# A nanobody against a DUF1801 domain-containing protein

Target sequence: MTDPRVEEYLAGLADLDARVLPRVQEVRSIVAELAPEAVESFSYGLVGWKLRRKPLLYVGGFARHVGLYATPSGHEAFAAELSQYKQGKGSVQLPLDRDLPTDLVRRIVAFRVEQVAGG

Starting nanobody: EVQLLESGGGLVQPGGSLRLSCAASGRTSIIAYMGWFRQAPGKGREFVATIALLDGSTYYGDSVKGRFTISRDNSKNTAYLQMNSLRAEDTAVYYCAAGRSPDSRSIRDGRDAYWGQGTQVTVSS

Predicted structure:
């Protein structure tokens, strides 16, 4: 069951660089694979997921990057690999002019799933 | 789509304090940040402060840094601006803004933002 606000948001990504929508959809596909029980919703202008009622992560598309928000502790676990990217408080900017780091994204999602499920 | 209701403006003496509130309603899930701009008579709209709703990151205009503090309460869809050490040059109409894109340039320029009707702050002896 898909939140209609997510569908509306995705449709609006067509107004951005053509690379944005496919990358956001790739992140959504990774979450669906690794956390099939997570509930997808729309908050803070982003696509987000909760697993066992706890925040799992958020993703959004922007003019020149895809933003991934996996909490401070999630990003800390991958600090060395994320150091090449611009980061904020619990967030990372994945620029469009480089390939989406799919393997890194998958490992971050898997780590967050273990954190939420184990804690 | 999104409505913003400001409150807390008024008349205050130099050195005094005020706290502005801005409550968002409607399609609030689409807003990524809330903030404040101000416009003094005969001047353009000036960026005051903004807060990213997800992670609480804040940004301030140079003229208010150290004196003003922005905060939010996501459970109430509300942002607050605590204004301390007020000066005559802080006199302005203060507008709440809320936007869908947290791009730093859009935040500081107020592009694609929803706007409140404004609340008057007057600092006068």
């Amino acid at each position: 069951m898909t939140d209609p606000r997510v569908e509306e948001y995705l449709a609006g990504l067509a107004d951005l660089d053509a690379r944005v929508l496919p990358r956001v959809q790739e992140v959504r596909s990774i979450v669906a694979e690794l956390a099939p029980e997570a509930v997808e919703s729309f908050s803070y202008g982003l696509v987000g997921w909760k697993l066992r009622r706890k925040p799992l992560l958020y993703v959004g598309g922007f003019a020149r990057h895809v933003g991934l928000y996996a909490t401070p502790s999630g990003h800390e676990a991958f600090a060395a690999e994320l150091s090449q990217y611009k980061q904020g408080k619990g967030s990372v900017q994945l620029p469009l002019d480089r390939d989406l780091p799919t393997d890194l994204v998958r490992r971050i999602v898997a780590f967050r799933v273990e954190q939420v499920a184990g804690g | 789509e999104v409505q913003l209701l400001e409150s807390g403006g008024g008349l205050v003496q130099p050195g005094g304090s005020l706290r502005l509130s801005c409550a968002a309603s409607g399609r609030t899930s689409i807003i990524a940040y809330m903030g404040w701009f101000r416009q003094a008579p005969g001047k353009g709209r000036e960026f005051v402060a903004t807060i990213a709703l997800l992670d609480g990151s804040t940004y301030y205009g140079d003229s208010v840094k150290g004196r003003f503090t922005i905060s939010r309460d996501n459970s109430k869809n509300t942002a607050y601006l605590q204004m301390n050490s007020l000066r005559a040059e802080d006199t302005a109409v203060y507008y709440c803004a809320a936007g869908r894109s947290p791009d730093s340039r859009s935040i500081r320029d107020g592009r694609d933002a929803y706007w409140g009707q404004g609340t008057q702050v007057t600092v006068s002896s």

The site offered aromatic side chains, target F42, Y44, Y58, F62 and Y69, alongside charged ones such as target R5, E8 and K89. Numbering is sequential along each chain, and residues not marked as the target's are the nanobody's. All structures and outcomes here were computed, with no affinity measurements behind them. Each mutant was made from the incumbent, the best design so far.

## CDR1 and the tip of CDR2

The first mutant combined S29→G and D55→E. S29 had rested on target F42, and D55 on target K89. The model indicated a weaker interface. G29 kept the backbone hydrogen bonds to target Y44 and G45, but both positions lost their packing, a plausible cause.

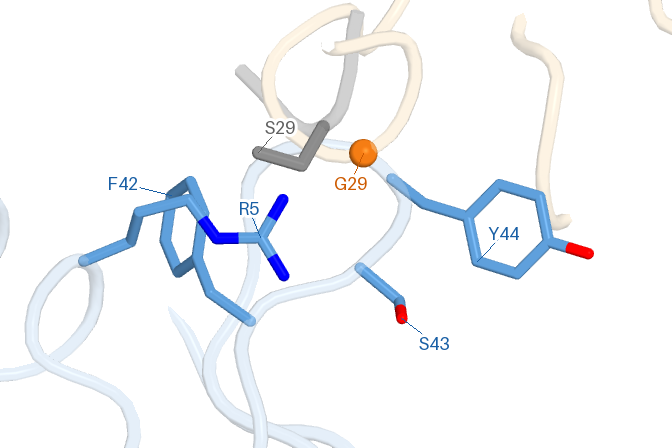
S29→G near target F42 and Y44, with the old side chain gray, the new orange and the target blue. Here and below, any dashes link polar atoms that lie close in one sampled model; the discussion ignores those that don't recur across predictions.

I30→S and D55→Y replaced residues lying against target F42 and K89, respectively. Relative to the start, this mutant was predicted to bind better, and it became the incumbent. S30 only grazed the surface, whereas Y55 lay against target Y69, T71, K89 and G90 and hydrogen-bonded to the backbone of the first two. The ring's broad contact probably outweighed the lost isoleucine packing.

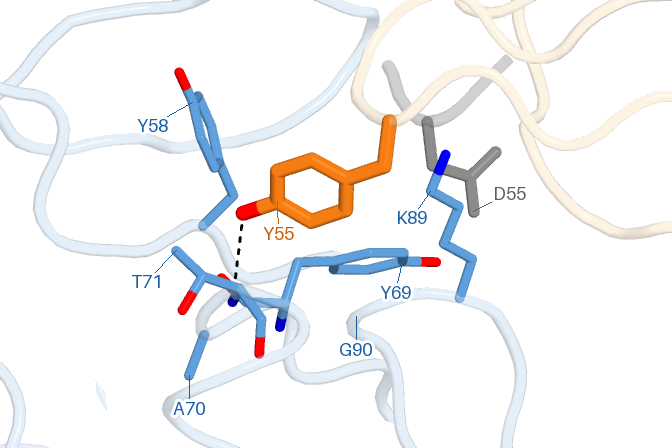
D55→Y among target Y69, T71, K89 and G90.

Y55→Q replaced that ring, while L54→Y replaced a leucine nestled among target Y44, Y58 and Y69. The computed call was binding sharply down. Q55 merely brushed target K89, and Y54 did not pack against target Y58. Either loss could have mattered.

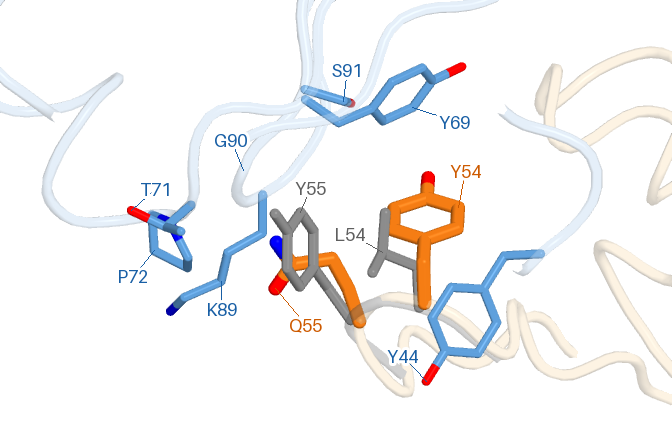
Y55→Q and L54→Y with target Y44, Y69 and K89.

S29→G, S30→P and Y55→F came together. S29 had by now gained a hydrogen bond to target R5, S30 made little contact, and Y55 bonded to the target backbone. The model reported a much weaker interface. P30 reached target F42 and F55 stayed well packed, but the tyrosine's hydroxyl bonds vanished, and G29 retained only its backbone bond to target Y44. Packing apparently could not offset these losses.

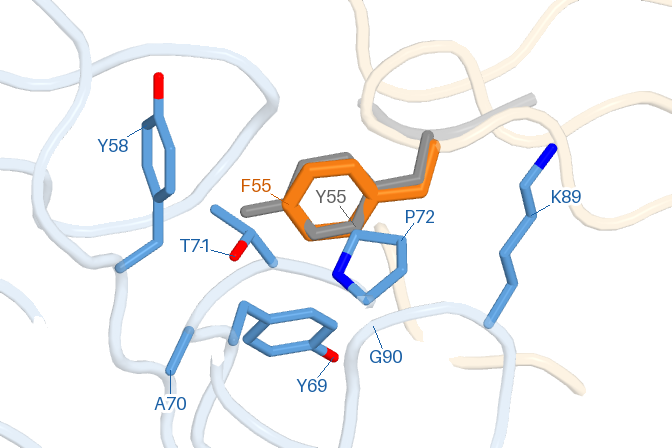
Y55→F beside target Y69, T71, P72 and K89.

## Around the target's aromatic patch

L54→V and P102→I altered the leucine among the target tyrosines and the CDR3 proline on target F62. Against the incumbent, predicted binding was far worse. Both positions kept their partners, and I102 added target Y69, so the contacts did not explain the result.

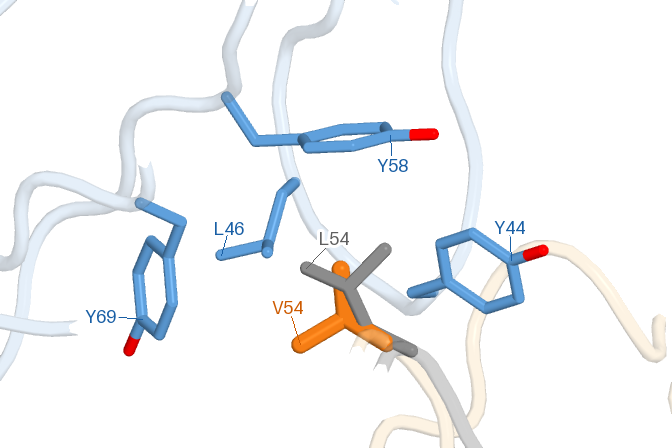
L54→V among target Y44, L46, Y58 and Y69.

A32→L and P102→F enlarged an alanine skimming target Y44 and the proline on target F62. The prediction put binding far down. L32 gained packing with target Y44 and Y69, but F102 made only glancing contacts and S29 lost its hold on target F42. The added bulk may have unseated the loops.

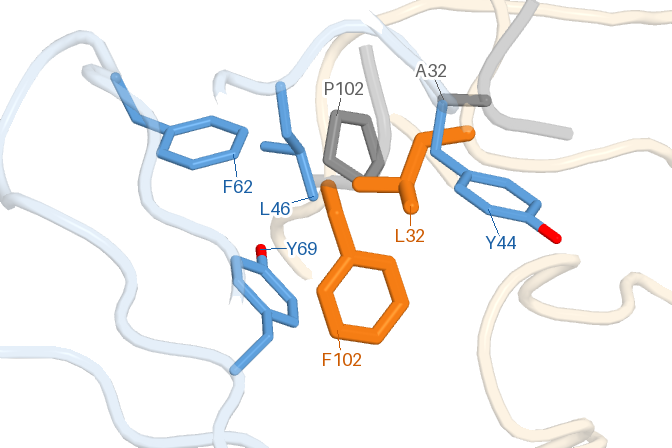
P102→F and A32→L near target Y44, F62 and Y69.

I31→S and Y55→A shortened a residue lightly touching target Y44 and G45, and the tyrosine spanning target T71 and K89. The modelled interface was greatly weakened. No reliable binding arrangement emerged, leaving the loss of the ring a suspected cause only.

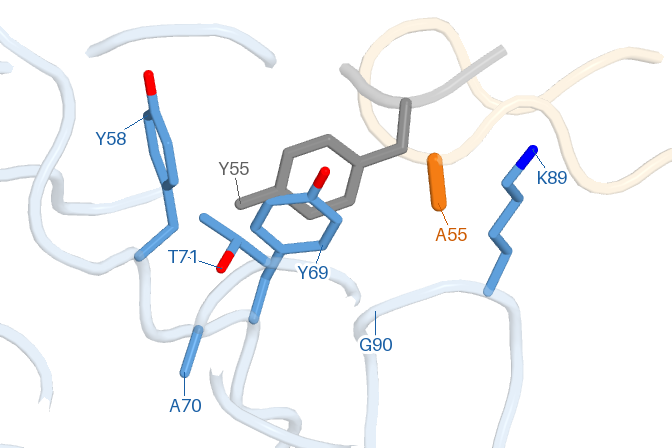
The Y55→A position with target Y69, T71 and K89.

S30→N, I31→F and P102→K changed two residues in faint contact with target G45, plus the proline on target F62. Compared with the incumbent, binding was expected to be worse. N30 and F31 remained marginal, and K102 scarcely met target F62. A flexible, charged chain probably suited that ring less than compact proline did.

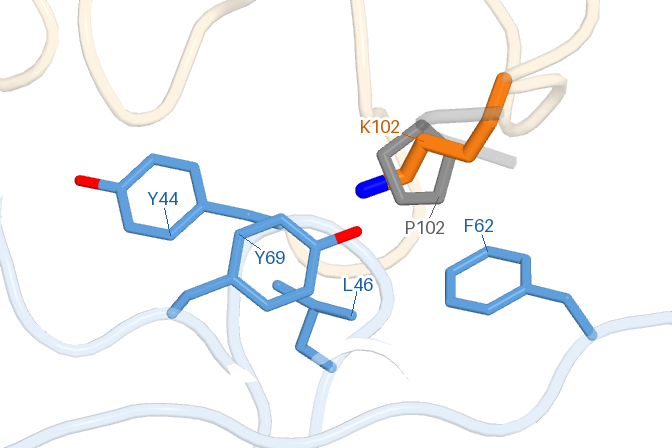
P102→K near target L46 and F62.

## The contacts at target R5 and K89

S29→D, I31→V and R105→E replaced the serine bonded to target R5, a marginal isoleucine and an arginine without a lasting partner. The call was predicted binding up, and all three entered the incumbent. D29 formed a salt bridge with target R5 while preserving the serine's packing and backbone bonds. R27, which bridged to target E8, also settled against target R5. V31 and E105 gained no contacts, making charge pairing at D29 the likeliest explanation, though it was not isolated.

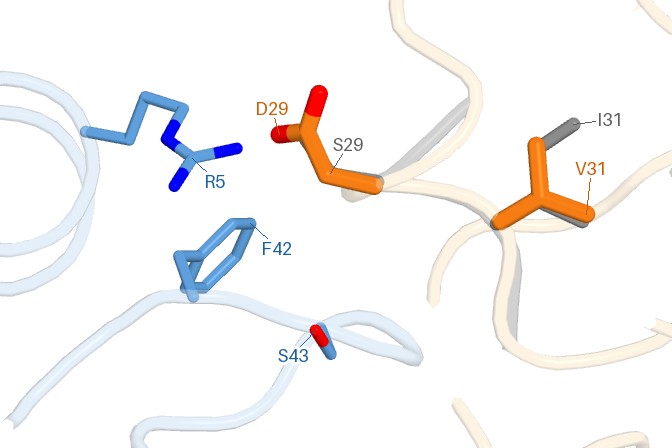
S29→D and I31→V with target R5, F42 and S43.

D29→S and Y55→D restored starting residues in place of the partners of target R5 and T71. The model judged the interface weaker. The salt bridge became a hydrogen bond, R27 left target R5, and D55 packed against only target Y69 and K89. Both regions plausibly contributed.

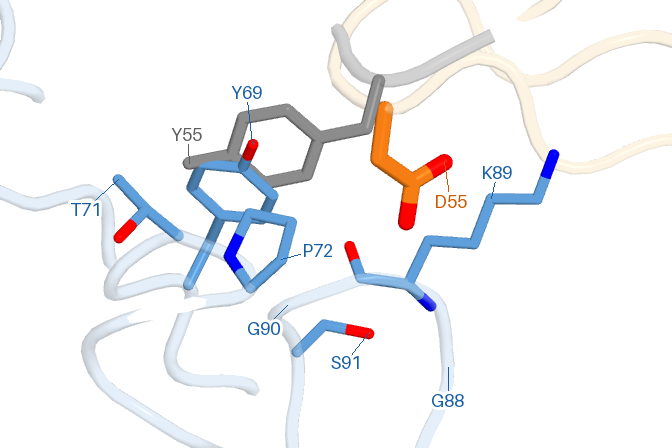
Y55→D beside target Y69, T71 and K89.

The same pair, D29→S and Y55→D, was then joined by Y33→G, at a residue with no persistent target contact. Relative to the incumbent, predicted binding was far worse. The bridge to target R5 was again absent and P102 lost target F62, although D55 hydrogen-bonded to target K89 and S91. The steeper decline suggested that Y33 supported the binding loops from within the nanobody.

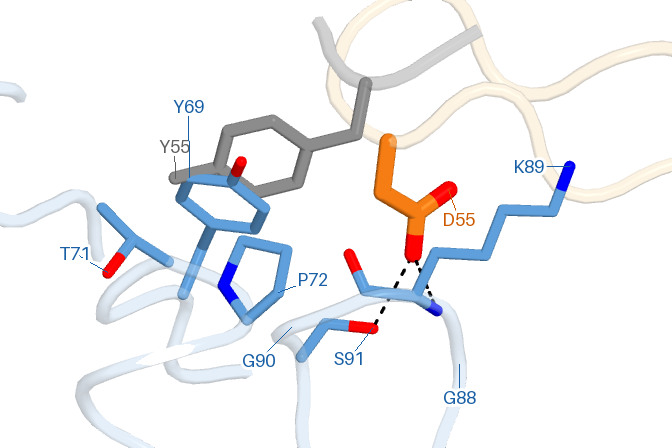
Y55→D with target T71, K89 and S91.

D29→S and Y55→T again replaced the partners of target R5 and T71. Computed binding went down. S29 offered target R5 a hydrogen bond but no charge, and T55 met only target Y69 and K89. Threonine was presumably too short to cover the tyrosine's footprint.

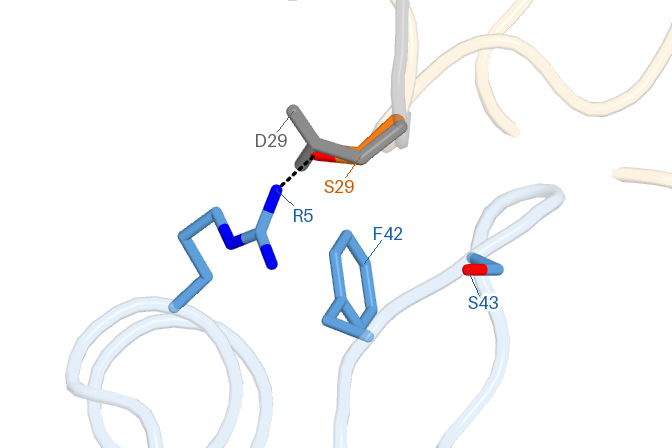
D29→S near target R5, F42 and S43.

## CDR3 and its neighboring loops

S104→E and D109→T changed two CDR3 residues that had no stable contact with the target. The model indicated a stronger interface, and both were carried forward. E104 formed a salt bridge with target K86, while T109 remained unengaged. The longer, acidic side chain probably reached a charge that serine could not, although neither replacement was tried alone.

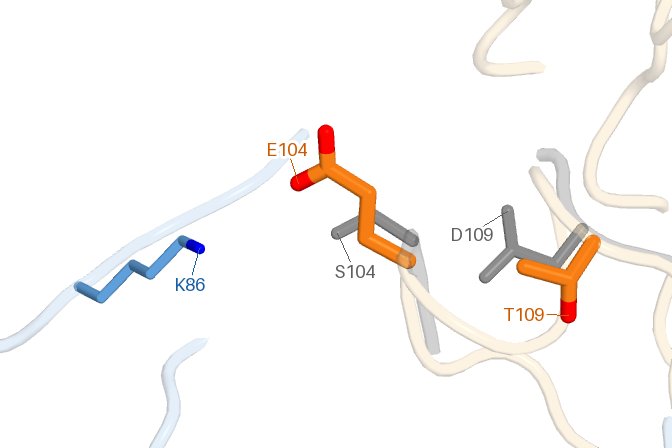
S104→E and D109→T with target K86.

D29→P and P102→I replaced the aspartate paired with target R5 and the proline now resting on target L46 and F62. Against the incumbent, the mutant was expected to bind worse. P29 kept the packing and backbone bonds but could form no salt bridge, and I102 exchanged target L46 for target Y69. Lost charge pairing, altered fit or both may have been responsible.

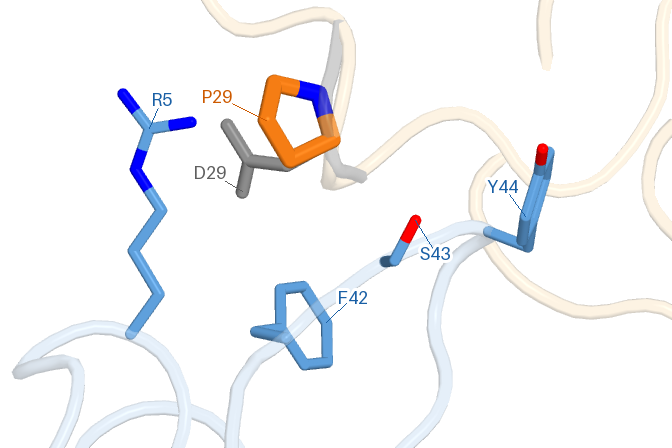
D29→P beside target R5, F42 and Y44.

D29→S, Y55→I and R108→I replaced the partners of target R5 and T71, along with an unengaged arginine. The prediction was binding steeply down. I55 packed against target Y69 alone, I108 found no partner, and the salt bridges to target R5 and K86 both disappeared. Losses across all three loops probably added up.

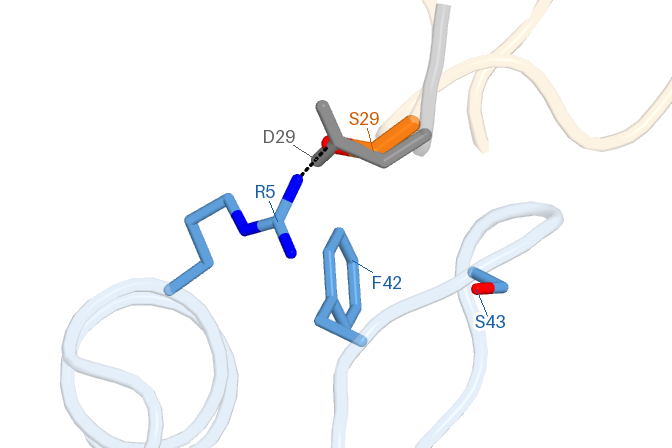
D29→S with target R5, F42 and S43.

## The interface as a whole

The best design carried S29→D, I30→S, I31→V, D55→Y, S104→E, R105→E and D109→T, and was predicted to bind far better than the start.

Final sequence: EVQLLESGGGLVQPGGSLRLSCAASGRTDSVAYMGWFRQAPGKGREFVATIALLYGSTYYGDSVKGRFTISRDNSKNTAYLQMNSLRAEDTAVYYCAAGRSPDEESIRTGRDAYWGQGTQVTVSS

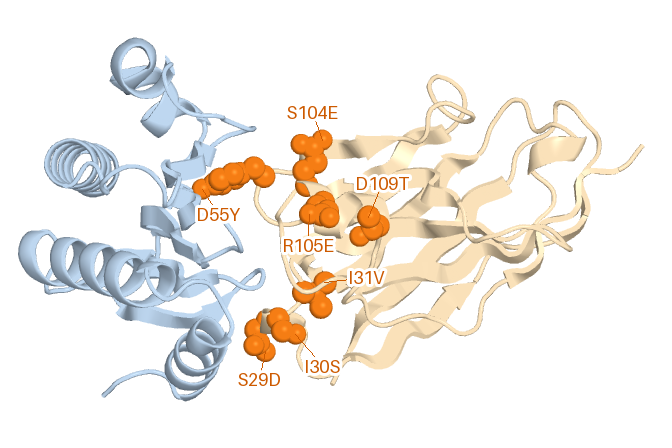
The final complex, with the target pale blue, the nanobody pale orange and the changed side chains as orange spheres.

The predictions favored close packing on the target's aromatic residues, supported by complementary charges. Packing came from L53 and L54 on the target tyrosines, P102 and D103 on target F62, and a tyrosine at 55, which supplied both a broad ring and a hydrogen bond to the target backbone. The charge pairs called for R27 opposite target E8, and acids at 29 and 104 opposite target R5 and K86. The backbone at 29 also bonded to target Y44 and G45, while smaller side chains sufficed at 30 and 31.

The predictions disfavored mutants that replaced L54, Y55 or P102, removed the acid at 29, enlarged A32 or reduced Y33 to glycine. Because replacements came in groups, these preferences were firmer for the combinations than for any single residue.